# Fitting a minibinder to a Pseudomonas HEPN domain protein

The binding site on this HEPN AbiU2-like domain-containing protein from Pseudomonas poses a problem of mixed chemistry. Its helices expose leucines, isoleucines and a phenylalanine alongside amides and acids. A binder has to cover the greasy surface while leaving the polar groups either hydrated or suitably paired.

Target sequence: MTNINSQIEALAFFTSINTRLGGIALSYLATLEKISEVSSTNWSNNELDRYELKQRMKEVGSATYQFYESLHENSIMALSKAIEDITIELKRYVKFKFDPIKNNHDVIYLKDLQIIRALANIIKHNVSQLERNTSESAKFLVDECSMENDRELSTFIHKRHESFNIPELIPKVYLAMLDLVKKALRVNHPLLDLGYNEAFNLIYIQLLPEVLNITRPYK

The starting minibinder, 66 residues long: DYDIDRAKKIAKSVLRFLAILFPDNKEYKKEAKELEKMADKLKTKDDFPELLEILAEILEKYRKER

All structures and changes in binding described here come from computation, not experiment.

In the starting model, binder helix 1 runs from target Ile8 past Phe14 and Thr15 to Leu202 and Ile205. Binder helix 3 covers target Ile4 and Gln7, then His189, Pro190 and Leu191. Each mutant is compared with the parent sequence, meaning the best design up to that point.

## Helix 1 and the adjoining loop

L21E is predicted to bind far worse and is discarded. Binder Leu21 rests against target Glu198 and Leu202, whereas the mutant cannot be placed reliably. A likely cause is that glutamate removes hydrophobic contact while bringing one negative charge up to another.

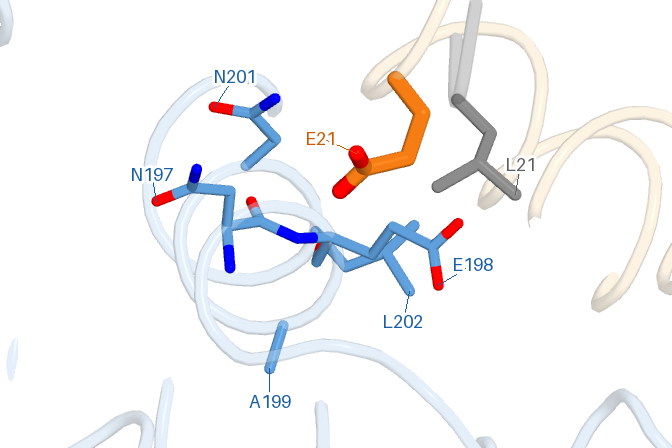
L21E overlaid on the parent's pose, with the old side chain in gray, the new one in orange and target residues, including Glu198 and Leu202, in blue. Only one of the repeated predictions is pictured each time, with dashes for its possible hydrogen bonds; only those that persist from model to model count as bonds in the text.

I20Q+F22Y outperforms the parent sequence in silico and replaces it. Binder Gln20 keeps the isoleucine's contact with target Ile205 and also reaches Gln206. Where binder Phe22 only grazes target Glu198, Tyr22 lies against it and forms a hydrogen bond, a natural role for the added hydroxyl. Nearby, binder Leu21 gains a backbone hydrogen bond with target Asn201. Both mutations plausibly suit this partly polar edge, but their contributions cannot be separated.

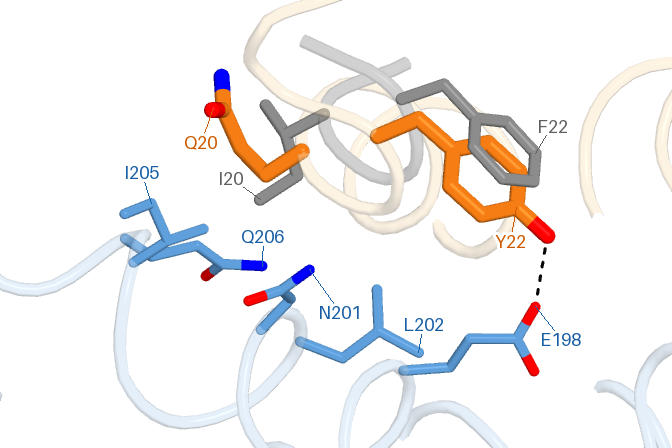
I20Q+F22Y with target Glu198, Asn201, Leu202, Ile205 and Gln206.

For L21D, the predicted effect is strongly negative. Binder Asp21 keeps the leucine's neighbors, but its carboxylate sits close to that of target Glu198, and binder Tyr22 loses its hold on the same glutamate. The similar outcomes of the two acids support the idea that this position is hostile to negative charge.

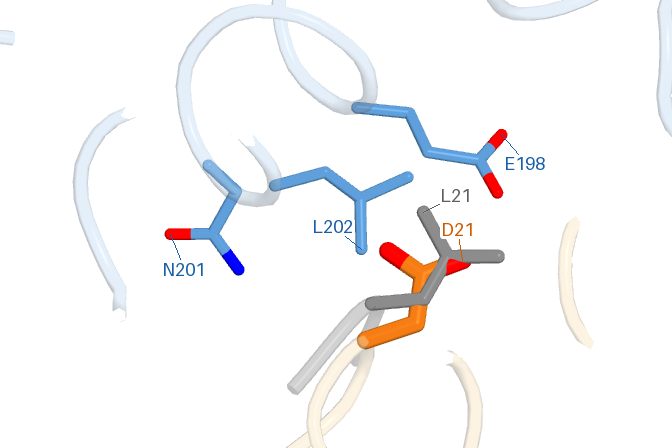
L21D beside target Glu198, Asn201 and Leu202.

F17I is predicted to be beneficial and is carried forward. Binder Phe17 touches target Thr15 and Asn18, and Ile17 keeps both while adding Phe14. The branched side chain may fit this helix surface more easily than a broad, rigid ring. Farther away, binder Phe48 picks up target Leu11, and binder Glu60 meets target Pro190.

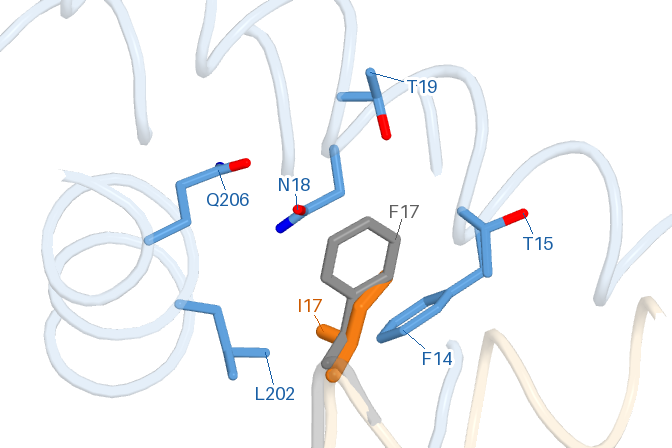
F17I among target residues including Phe14, Thr15 and Asn18.

## Helix 3 and the rim around target Glu198

F48S+A56Q underperforms badly in silico. Binder Phe48 spans target Gln7, Ile8 and Leu11, while serine touches only Ile4. At binder position 56, glutamine keeps the alanine's contact with target Pro190 but loses His189. Removing the ring probably uncovers hydrophobic surface, although either mutation could be responsible.

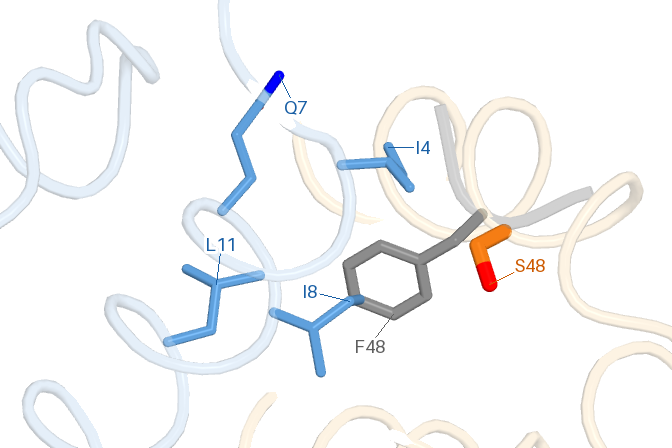
F48S with target Ile4, Gln7, Ile8 and Leu11.

The mutant Y22W+D24G is predicted to bind worse. Binder Tyr22's hydrogen bond to target Glu198 disappears, and tryptophan finds no lasting partner. Binder Asp24 has only a glancing contact with target Tyr218, and glycine makes no steady one. The cost could come from the missing hydroxyl, a more flexible loop, or both.

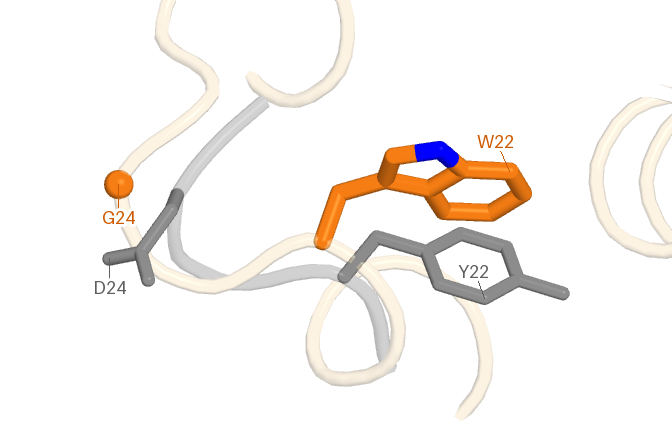
Y22W+D24G with the parent overlaid on the mutant's pose and no target residue near enough to show.

F48Q is predicted to be strongly deleterious. Like serine, glutamine gives up target Gln7, Ile8 and Leu11 and reaches only Ile4. This time the mutation stands alone, so replacing binder Phe48 is enough to cause a large predicted loss. A polar amide appears to be a poor substitute for an aromatic face on this patch.

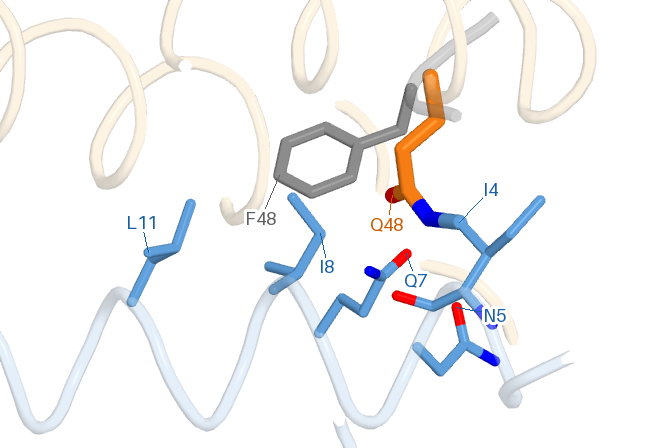
F48Q near target Ile4, Asn5, Gln7, Ile8 and Leu11.

E65S is predicted to be neutral, and the parent sequence stays. Neither glutamate nor serine at this end of binder helix 3 makes steady contact with the target, which probably explains why the charge is dispensable.

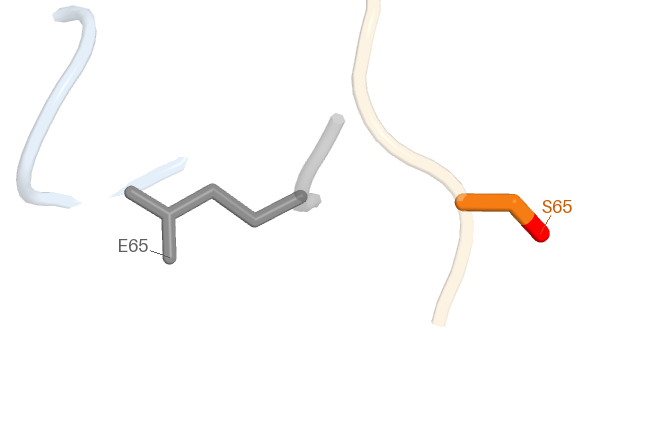
E65S with the parent overlaid on the mutant's pose and no target residue in range.

With L52G, predicted binding is far worse. Binder Leu52 nestles among target Gln7, Leu11 and His189, bridging two segments that are distant in sequence. Glycine retains only the backbone hydrogen bond to target His189. That bond apparently cannot compensate for the lost packing, and glycine may also loosen the helix.

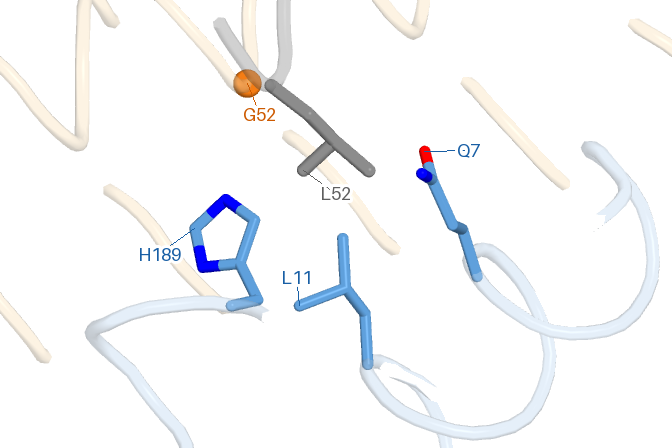
L52G with target Gln7, Leu11 and His189.

R63V performs about as well as the parent sequence in silico and is not adopted. Binder Arg63 forms a hydrogen bond to the backbone of target Pro190 and a salt bridge with Glu198, whereas valine simply leans on Glu198. Such polar pairings can bring little net gain, because water competes for both partners.

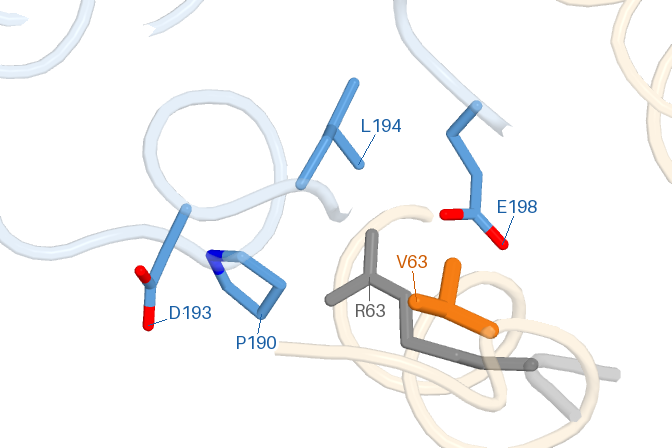
R63V near target Pro190, Asp193, Leu194 and Glu198.

The predicted effect of R66I is negligible, so arginine stays. Binder Arg66, at the end of the chain, only brushes target Glu198, and isoleucine makes no persistent contact. There seems to be little interaction here to lose.

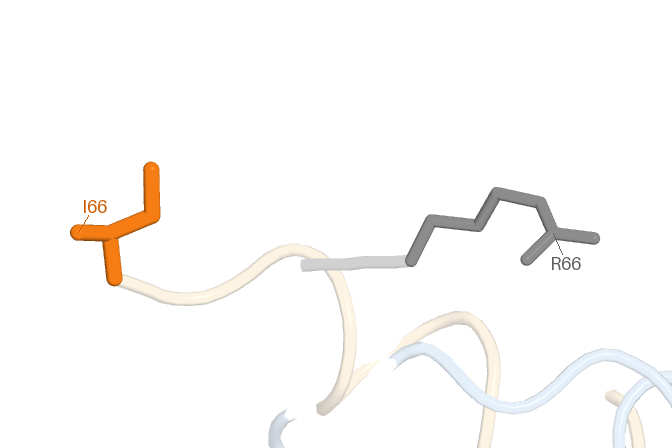
R66I with the parent overlaid on the mutant's pose and no target residue close enough to draw.

L59E underperforms by a wide margin in silico. Binder Leu59 covers target Pro190 and Leu191, while glutamate keeps only Leu191 and approaches the like charge of Glu198. A new salt bridge from binder Arg66 to target Glu198 does not rescue the mutant. As at binder position 21, repulsion and poorer nonpolar packing are the likely causes.

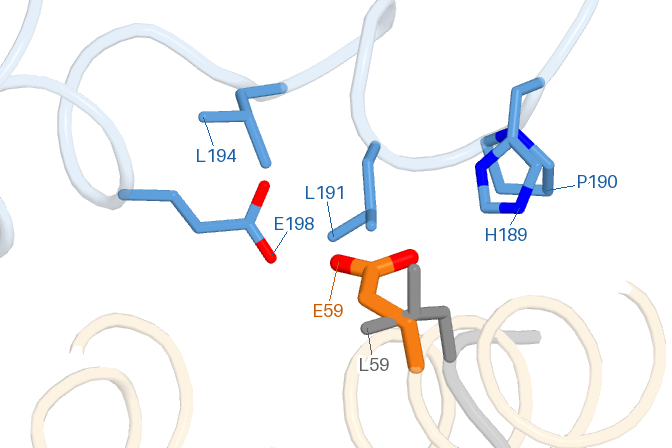
L59E among target His189, Pro190, Leu191, Leu194 and Glu198.

## The surface around target Phe14

I17K is predicted to bind about as well as the parent sequence, which keeps its isoleucine. Lysine loses the contact with target Phe14, stays against Thr15 and Asn18, and adds hydrogen bonds to Asn18 and Thr19. These polar contacts may offset the lost packing, suggesting that the position accepts more than one kind of chemistry.

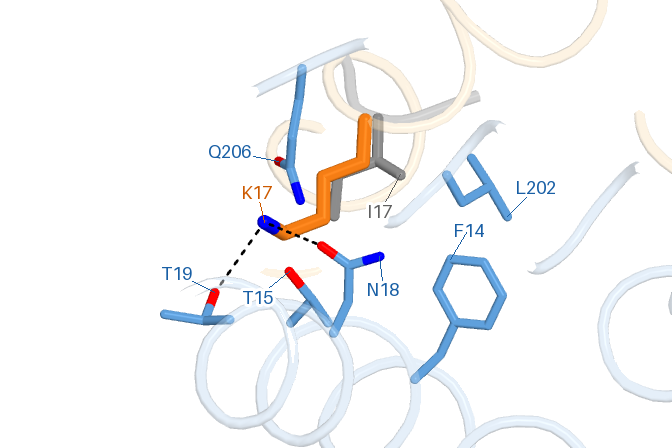
I17K with target residues including Phe14, Thr15, Asn18 and Thr19.

L18F makes no appreciable difference in silico and is set aside. Binder Leu18 touches target Phe14 and Leu191, while phenylalanine touches only Leu191. A few contacts also shift elsewhere. The larger hydrophobic side chain seems to be accommodated without offering an advantage.

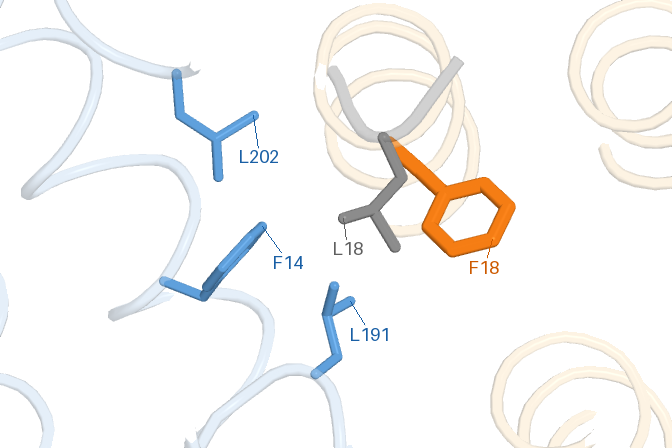
L18F beside target Phe14, Leu191 and Leu202.

## Helix 3 from target Ile4 to Pro190

D46E is predicted to be neutral. Binder Asp46 barely reaches target Ile4, and lengthening the acid by one methylene group leaves that contact just as marginal.

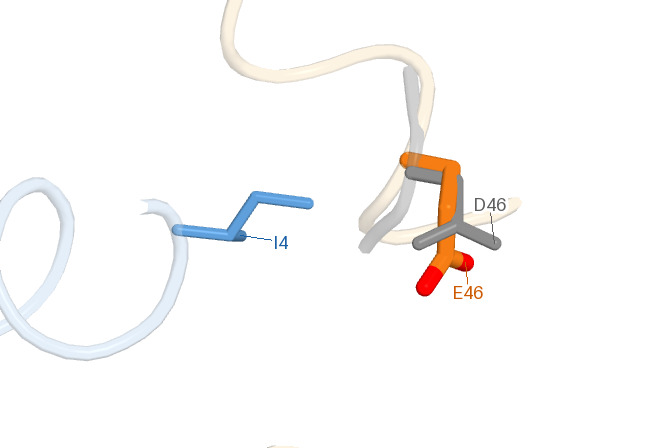
D46E near target Ile4.

D46N leaves predicted binding essentially unchanged, so aspartate is retained. Asparagine removes the charge and still only skims target Ile4. Neither the small change in length nor the loss of charge appears to matter at this peripheral position.

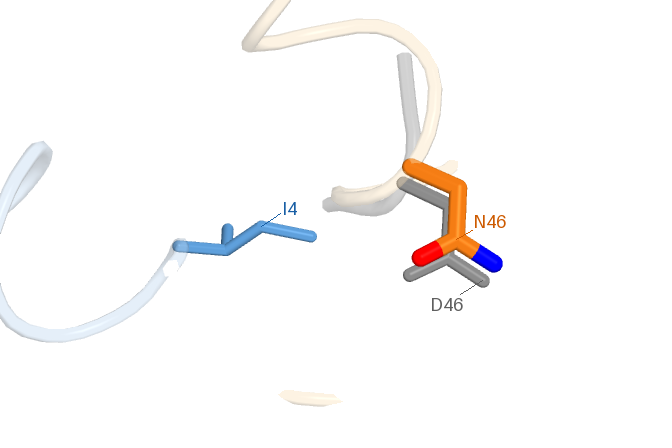
D46N near target Ile4.

For A56G, the predicted effect is positive, and the mutation is kept. Binder Ala56 sits against target His189 and Pro190, which glycine hardly touches. Elsewhere, binder Tyr2 and Phe48 gain contact with target Ile4, while Phe48 loses target Leu11. Removing the methyl group may let helix 3 settle differently, but the contacts do not clearly explain the gain.

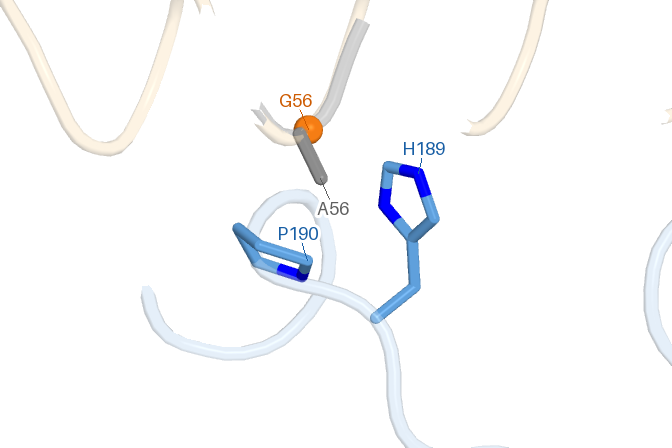
A56G opposite target His189 and Pro190.

## The interface as a whole

The best design overall carries F17I+I20Q+F22Y+A56G. It is predicted to bind far better than the starting minibinder, and its interface is modelled with confidence.

Final sequence: DYDIDRAKKIAKSVLRILAQLYPDNKEYKKEAKELEKMADKLKTKDDFPELLEILGEILEKYRKER

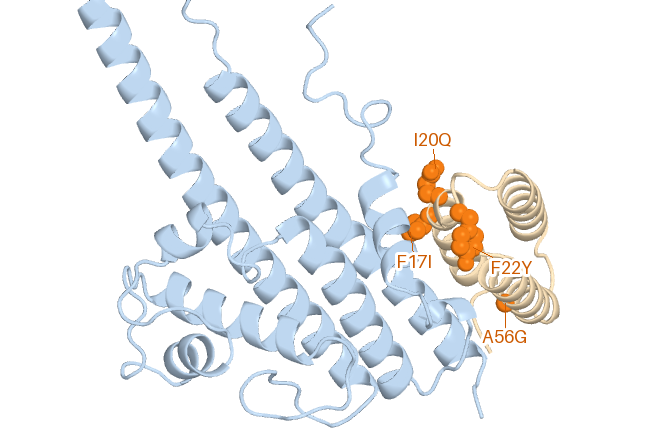
The final complex, with the target in pale blue, the binder in pale orange and the side chains that differ from the start as orange spheres.

The predictions favor a binder anchored by large hydrophobic side chains. On helix 3, binder Phe48 covers the patch around target Ile8, binder Leu52 meets target Gln7 and Leu11, and binder Leu59 lies over target Pro190 and Leu191. On helix 1, binder Leu21 rests against target Leu202, and position 18 accepts either leucine or phenylalanine.

Around these anchors, the models prefer isoleucine to phenylalanine at binder position 17, where lysine does about as well as isoleucine. They favor binder Gln20 and Tyr22 as a pair, with the tyrosine hydrogen bonded to target Glu198, and glycine over alanine at binder position 56. Binder positions 46, 63, 65 and 66 tolerate the substitutions tried.

The predictions argue most strongly against acids at binder positions 21 and 59, close to target Glu198, against a polar replacement for binder Phe48, and against removing the side chain of binder Leu52.